# Editing a nanobody against a bacterial YCII-related domain-containing protein

Target, a bacterial YCII-related domain-containing protein: MENRTKSKFLVIYQDLNYDIPFTPELSDELTKKHVEHCRDLDSRGILFLCGPVMGEEKGMFILSAESLEEAEDCVNRDPFIINKCYKSYVINEIEEANAGNNYLLEKYLSGE

Starting nanobody, numbered sequentially along the chain: QVQLQESGGGLVQPGGSLRLSCAASGRIPNPLSASWFRQAPGKEREFVAVAKVSTGETFYADSVQGRFTVSRDDAKNTVYLQMNSLKPEDTAVYYCAILERQEGFSLLDYWGQGTQVTVSA

In silico complex, binder last:
């Protein structure tokens, strides 16, 4: 197993491209190819979580990657991005808070 | 099956105004936006205006900015396009569309059948 450090990256797809008609045929094709993309990322240990942002024209992804560049490369291969369905995305590194690290309290208390 | 129906098109002189309406025959469960597009003969369909459902934000193509206003009347389940200062270049069939969030990440547009707008002296 490679000894590499990974970070979490929050990705938000935004600025829906209204020049793209979501016909039933395109919608079906994009849905299937997007799921294949997600399965590929998951098989490579990159996909942590994803979902549509309900009520908005946005998608959300949390990627576990070795760098921002790797995370961007993954995003740029998403069929929704390749087909320019969203005109932009925002990507930011985040720090995971969970029960295992007591929502980062221990890190705060240690001052490190 | 939900049907969209545009109305309000017609013949108007340059500088005139028209108001287009788009009524849905039934409920679209998860609408994200309502949009207007147009298609002139021999050209591809182009975006005109959009109103986002959740925020109320509107956006316009550069060619119509400042002259057209999109709005929604939730009580009437209707989308409008107010077109002022019309030019011959605005001549086209105008289509309304409503974008639905389907299951998962899937998006689907519902389209109307179009209404003709002709701007001619």
């Amino acid at each position: 197993m490679e000894n590499r450090t990974k970070s979490k990256f929050l990705v938000i797809y935004q600025d829906l491209n209204y020049d793209i008609p979501f016909t039933p045929e395109l919608s079906d094709e994009l849905t299937k190819k997007h799921v294949e993309h997600c399965r590929d990322l998951d098989s490579r240990g990159i996909l942590f979580l994803c979902g549509p942002v309900m009520g908005e024209e946005k998608g959300m992804f949390i990627l576990s990657a070795e760098s921002l560049e790797e995370a961007e490369d993954c995003v740029n291969r998403d069929p929704f991005i390749i087909n320019k369905c969203y005109k932009s995305y925002v990507i930011n590194e985040i720090e995971e808070a969970n029960a295992g690290n007591n929502y980062l309290l221990e890190k705060y208390l240690s001052g490190e | 099956q939900v049907q969209l129906q545009e109305s309000g098109g017609g013949l108007v002189q340059p500088g005139g105004s028209l108001r287009l309406s788009c009524a849905a025959s039934g409920r679209i469960p998860n609408p994200l936006s309502a949009s207007w597009f147009r298609q002139a003969p021999g050209k591809e369909r182009e975006f005109v205006a959009v109103a986002k459902v959740s925020t109320g934000e509107t956006f316009y193509a550069d060619s119509v900015q400042g002259r057209f206003t999109v709005s929604r009347d939730d009580a009437k389940n209707t989308v409008y396009l107010q077109m002022n200062s019309l030019k011959p270049e605005d001549t086209a069939v105008y289509y309304c569309a409503i974008l639905e969030r389907q299951e998962g990440f899937s998006l689907l547009d519902y389209w109307g059948q179009g209404t003709q707008v002709t701007v001619s002296a």

All structures here were predicted, and every binding outcome was computed from them rather than measured.

## Mutant 1

Changing the binder's phenylalanine 105 to threonine decreased predicted affinity sharply. In the parent, this CDR3 ring lay against the target's His34, Cys50, Gly51, Pro52, Phe61 and Phe80. The mutant could not be placed reliably on the target, probably because a small, polar side chain could not fill that largely nonpolar pocket.

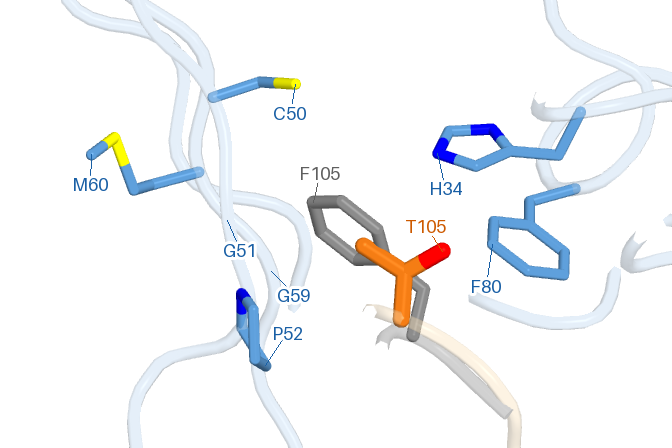
Phenylalanine 105 to threonine, with the old side chain in gray, the new one in orange and target residues, including His34, Pro52 and Phe80, in blue. In every panel, a dashed line is a polar contact in that particular model; the text follows the consensus of the predictions, so the two can differ.

## Mutant 2

The edit of leucine 107 to isoleucine, also in CDR3, decreased predicted affinity. Both residues touched the target's Phe22 and made a backbone hydrogen bond to its Ser27. Elsewhere, the binder's Leu32 lost touch with target Gly55, while binder Ser106 and Trp111 gained packing. These mixed shifts did not explain the loss.

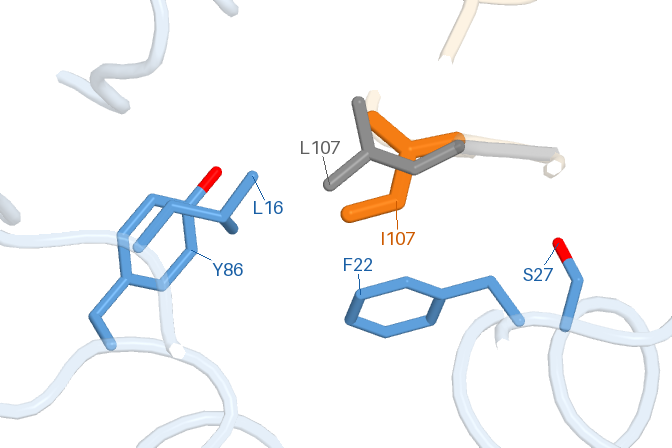
Leucine 107 to isoleucine, beside target Leu16, Phe22, Ser27 and Tyr86.

## Mutant 3

This mutant combined leucine 32 to isoleucine in CDR1 with glycine 104 to aspartate and phenylalanine 105 to histidine in CDR3. Predicted affinity decreased greatly. In the parent, Leu32 had rested on the target's Gly55, Glu56 and Glu57, Gly104 had grazed its Pro52, and Phe105 had filled the pocket. No trustworthy complex emerged. The more polar ring at 105 was a plausible cause, though the edits could not be separated.

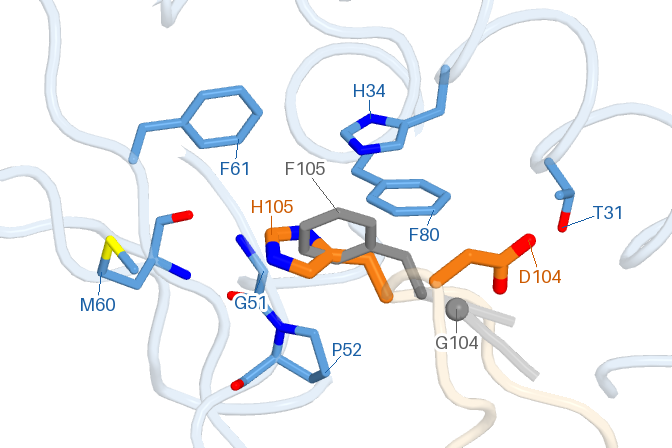
Phenylalanine 105 to histidine and glycine 104 to aspartate, near target His34, Pro52, Phe61 and Phe80.

## Mutant 4

With serine 54 to arginine in CDR2 and leucine 107 to phenylalanine in CDR3, predicted affinity increased, and this mutant became the parent. Ser54 had hydrogen-bonded to the backbone of target Gly55, whereas arginine lay along Gly55 and Glu56 and formed a salt bridge with the latter. Phe107 kept leucine's contacts and also reached the target's Leu16, Glu57 and Tyr86. A positive charge beside an acidic loop and a broader nonpolar surface both made chemical sense, but either edit could have supplied the gain.

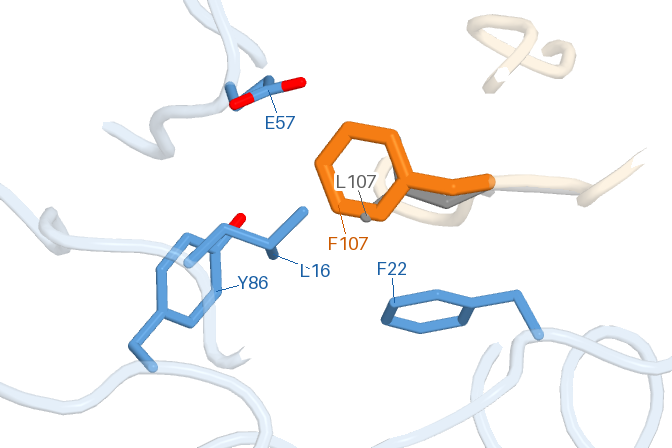
Leucine 107 to phenylalanine, among target Leu16, Phe22, Glu57 and Tyr86.

## Mutant 5

Together, the binder edits leucine 32 to isoleucine, phenylalanine 105 to glycine and leucine 108 to phenylalanine brought a large decrease in predicted affinity. The parent's Leu32 had covered the target loop around Glu56, and its Leu108 had sat on target Pro24. The mutant's placement was too uncertain to read new contacts. Removing the whole side chain from the pocket at 105 was the likeliest problem, although the other edits may have contributed.

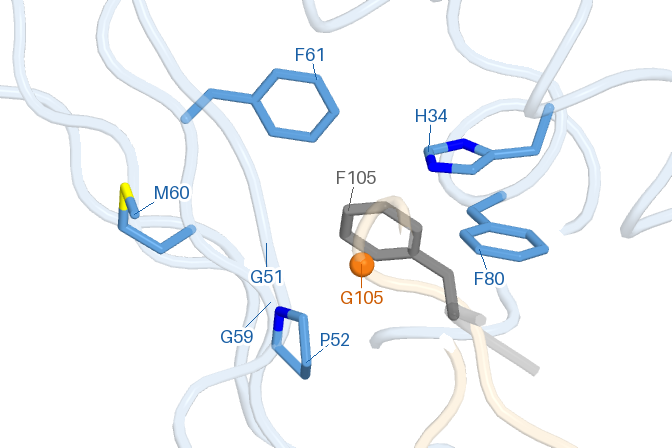
Phenylalanine 105 to glycine, with target His34, Pro52, Phe61 and Phe80.

## Mutant 6

Each CDR received an edit: serine 35 to arginine, valine 50 to threonine and arginine 101 to tyrosine. Predicted affinity decreased. Ser35 had only brushed target Tyr18, while Arg35 hydrogen-bonded to the backbone of target Ile20. Thr50 stayed on Tyr18 as valine had. Tyr101 kept the bonds to the target backbone at Glu56 and Lys58, lost the one at Val53 and touched Pro52. The framework's Phe37 also shifted from target Tyr18 to Ile20 and Pro21, so the bulkier Arg35 may have disturbed existing packing.

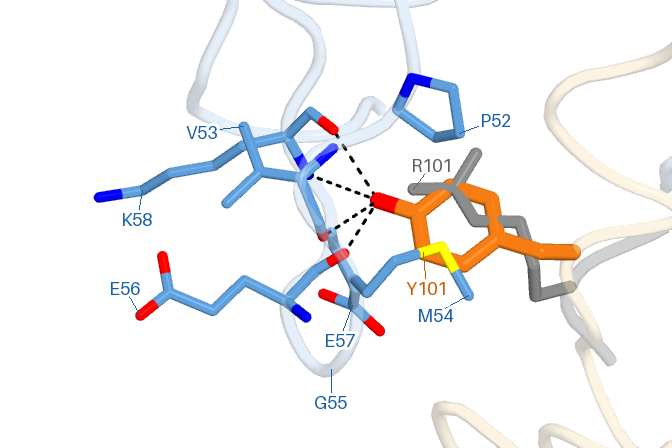
Arginine 101 to tyrosine, along the target stretch from Pro52 to Lys58.

## Mutant 7

Changing the binder's phenylalanine 107 to methionine increased predicted affinity, and the edit was carried forward. Methionine held on to the target's Leu16, Phe22 and Ser27 but gave up Glu57 and Tyr86. Nearby, binder Ser106 traded its packing for a hydrogen bond to target Thr31, and binder Arg101 returned to target Pro52. A flexible side chain perhaps let CDR3 settle better; touching more of the target was evidently no advantage in itself.

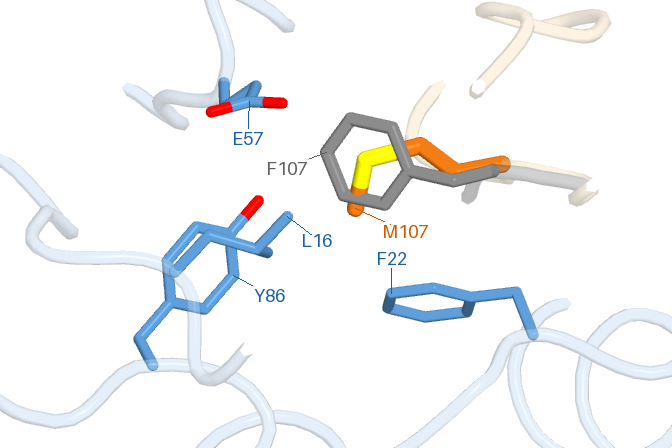
Phenylalanine 107 to methionine, among target Leu16, Phe22, Glu57 and Tyr86.

## Mutant 8

After the CDR3 edits serine 106 to glycine and leucine 108 to alanine, predicted affinity decreased steeply. Ser106 had hydrogen-bonded to target Thr31, which glycine merely skimmed. Leu108 had covered the target's Thr23 and Pro24, whereas alanine made only a glancing contact with Phe22. A new bond from binder Gln102 to target Ser27 apparently did not compensate, and the glycine may also have loosened the loop.

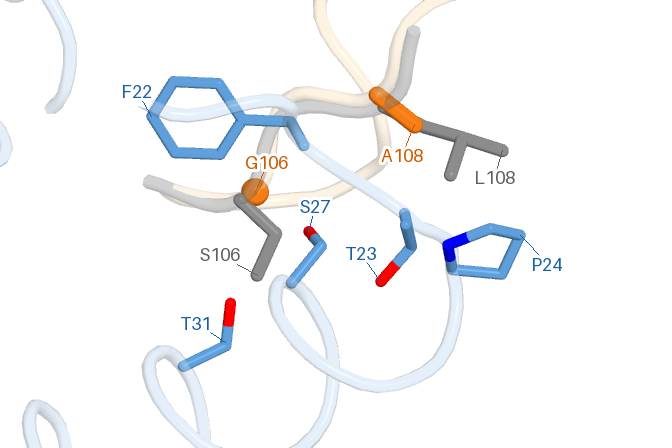
Leucine 108 to alanine and serine 106 to glycine, near target Thr23, Pro24, Ser27 and Thr31.

## Mutant 9

The next edits all fell in CDR3: glutamine 102 to tyrosine, methionine 107 to phenylalanine and aspartate 109 to tryptophan. They increased predicted affinity, and all passed into the new parent. Tyr102 leaned on target Ser27, which glutamine had scarcely reached, and Phe107 regained the target's Glu57 and Tyr86.

Asp109 had engaged only target Phe22. Tryptophan preserved the backbone pairing with that residue, spread over Tyr18, Pro21 and Phe22, and hydrogen-bonded to the backbone of Ile20. The binder's Ser33 and Lys52 also gained bonds to Tyr18. An indole, with its broad face and NH donor, seemed well matched to this nonpolar loop and its exposed backbone, but this mutant alone could not apportion credit.

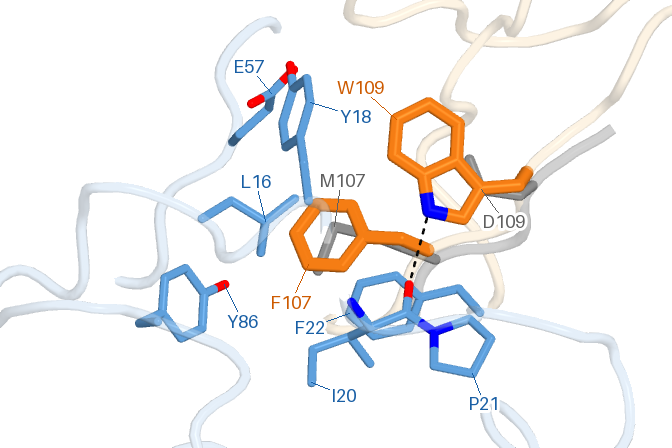
Methionine 107 to phenylalanine and aspartate 109 to tryptophan, with target Tyr18, Ile20, Pro21, Phe22 and Tyr86.

## Mutant 10

Combining glutamate 103 to threonine, phenylalanine 105 to glutamate and tryptophan 109 to lysine in CDR3 decreased predicted affinity by a wide margin. Thr103 removed a like-charge pairing with target Asp28 and made a backbone hydrogen bond to Thr31. Glu105 bonded to target His34 but lost Cys50 and Phe61, while Lys109 hydrogen-bonded to the target backbone without any of tryptophan's packing. The new polar contacts probably could not repay the cost of putting charges where aromatic rings had been.

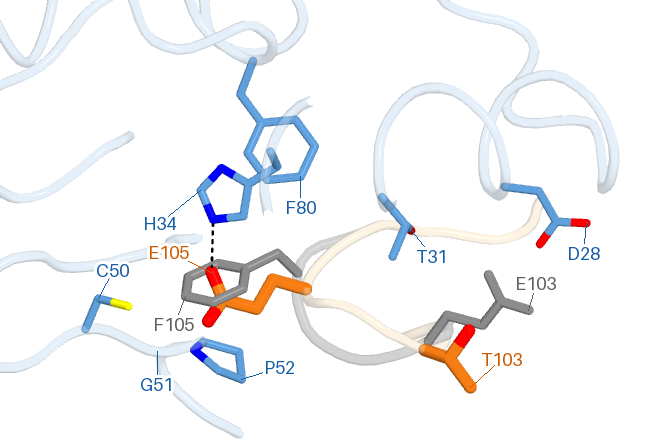
Phenylalanine 105 to glutamate and glutamate 103 to threonine, near target Asp28, Thr31, His34 and Phe80.

## Mutant 11

On its own, the binder edit phenylalanine 105 to asparagine caused a large decrease in predicted affinity. Asparagine hydrogen-bonded to target His34 and still touched Gly51 and Pro52, but no longer reached Cys50, Phe61 or Phe80. Because asparagine is neutral, the result suggested that the pocket needed nonpolar bulk, and that avoiding a charge was not enough.

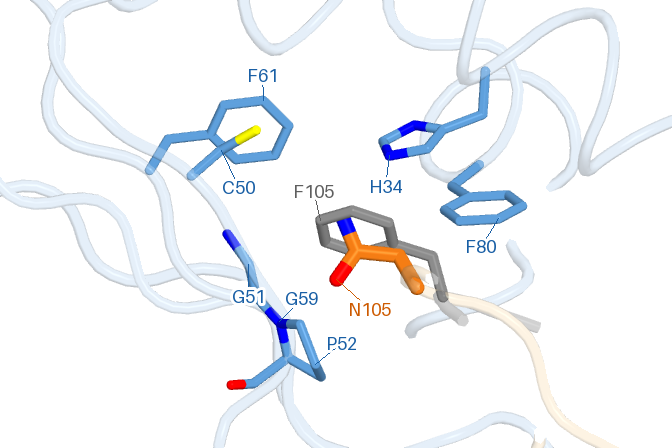
Phenylalanine 105 to asparagine, with target His34, Cys50, Phe61 and Phe80.

## Mutant 12

Changing arginine 54 to lysine in CDR2 left predicted affinity essentially unchanged, so the parent was retained. In this parent, Arg54 touched only target Gly55 and no longer paired with Glu56. Lysine kept the Gly55 contact and restored that salt bridge. The bridge apparently added little, as often happens where water competes for the charges.

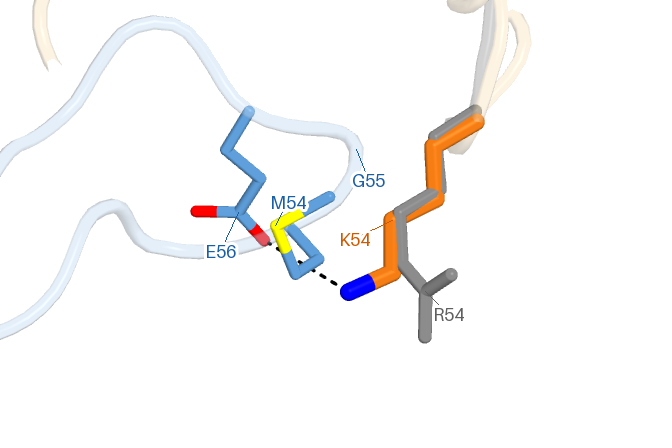
Arginine 54 to lysine, beside target Met54, Gly55 and Glu56.

## Mutant 13

With tyrosine 102 to threonine and glycine 104 to valine in CDR3, predicted affinity decreased sharply. Tyr102 had rested on target Ser27, and Gly104 had just reached target Pro52. The mutant had no dependable binding mode. Valine may have crowded the site or blocked a backbone turn needed to present Phe105, though losing the tyrosine could also have mattered.

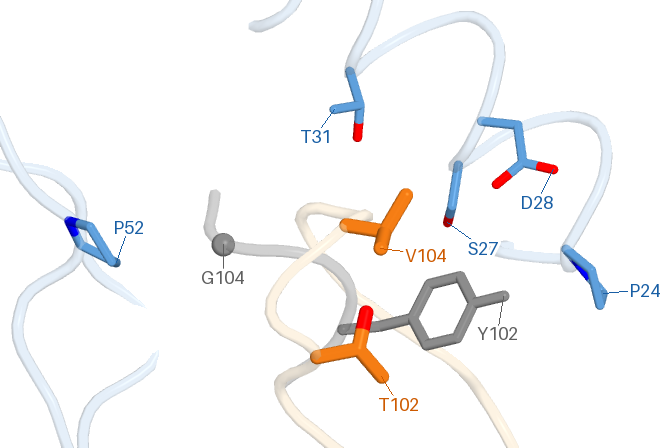
Tyrosine 102 to threonine and glycine 104 to valine, overlaid on the parent's pose near target Ser27, Thr31 and Pro52.

## Mutant 14

The single CDR3 edit serine 106 to leucine greatly decreased predicted affinity. Both side chains lay against the target's Ser27 and Phe80, but only serine hydrogen-bonded to Ser27. Taken with the earlier mutant carrying glycine here, this suggested a position suited to a small hydroxyl group facing the target helix.

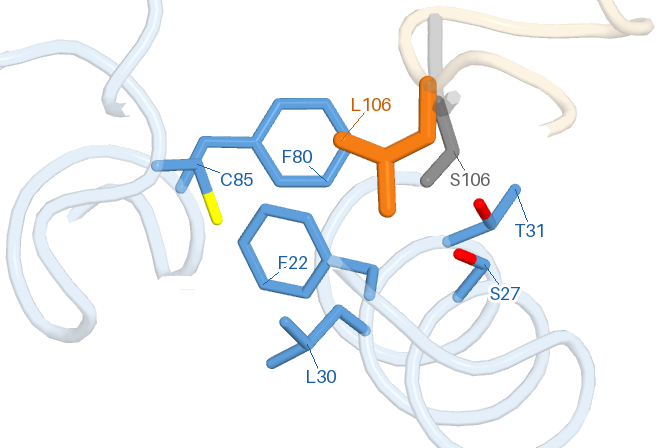
Serine 106 to leucine, near target Ser27, Leu30, Thr31 and Phe80.

## Mutant 15

Pairing the binder edits arginine 54 to lysine and tryptophan 109 to aspartate decreased predicted affinity. Lys54 again formed a salt bridge with target Glu56. Asp109 held target Phe22 but lost Tyr18, Ile20 and Pro21. The binder's Ser33 and Lys52 also released Tyr18, and Lys52 lost its salt bridge to target Glu57. Since the lysine edit had made little difference alone, the decrease most likely came from removing the tryptophan.

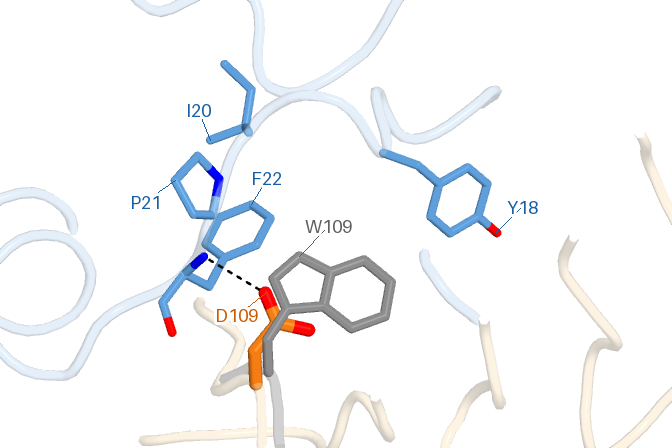
Tryptophan 109 to aspartate, beside target Tyr18, Ile20, Pro21 and Phe22.

## Mutant 16

This mutant carried leucine 32 to asparagine and serine 33 to isoleucine in CDR1, plus valine 50 to isoleucine in CDR2. A large decrease in predicted affinity followed. In the parent, Leu32 had lain along target Gly55 to Glu57, Ser33 had hydrogen-bonded to target Tyr18 and Glu57, and Val50 had touched Tyr18. No credible arrangement was found for the mutant. Swapping the nonpolar and polar characters of positions 32 and 33 plausibly spoiled both packing and bonding, but no edit was tested alone.

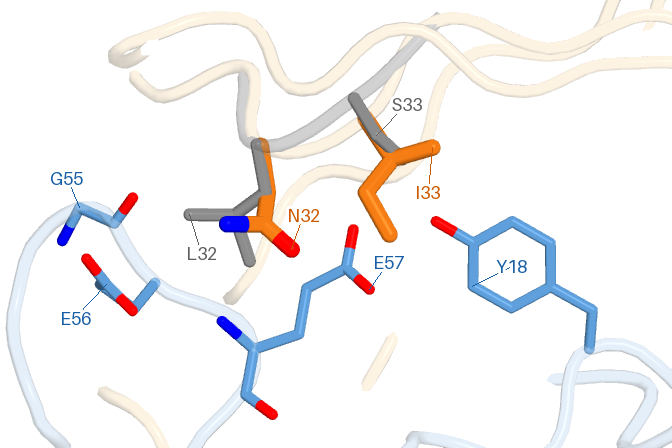
Leucine 32 to asparagine and serine 33 to isoleucine, overlaid on the parent's pose near target Tyr18, Gly55, Glu56 and Glu57.

## The best design and what the target favored

Mutant 9 was the best design, with predicted affinity far above that of the start and a confidently modelled interface. Its net edits were serine 54 to arginine, glutamine 102 to tyrosine, leucine 107 to phenylalanine and aspartate 109 to tryptophan.

Final nanobody: QVQLQESGGGLVQPGGSLRLSCAASGRIPNPLSASWFRQAPGKEREFVAVAKVRTGETFYADSVQGRFTVSRDDAKNTVYLQMNSLKPEDTAVYYCAILERYEGFSFLWYWGQGTQVTVSA

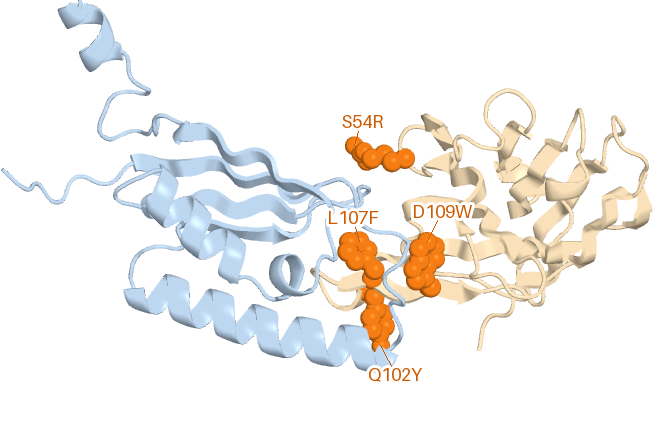
The final complex, with the target in pale blue, the binder in pale orange and side chains that differ from the start as orange spheres.

The predictions favored an interface carried by CDR3, with phenylalanine at binder position 105 filling the pocket around target His34, Phe61 and Phe80, and tryptophan at 109 covering the target's Tyr18 to Phe22 loop. Between these anchors, they favored a small hydrogen-bonding serine at 106 and a nonpolar residue at 107 long enough to reach target Leu16. Methionine beat phenylalanine there in the only direct comparison, although the best design carried phenylalanine.

Keeping the binder's Leu32, Ser33, Arg101, Gly104 and Leu108 also looked preferable, though that evidence came only from combined edits. Arginine and lysine served about equally at 54. The predictions disfavored small, polar or charged residues at 105, leucine's bulk at 106, the β-branched isoleucine at 107 and charged replacements for the tryptophan at 109. At the two anchors, added hydrogen bonds did not make up for lost aromatic packing in any modelled mutant.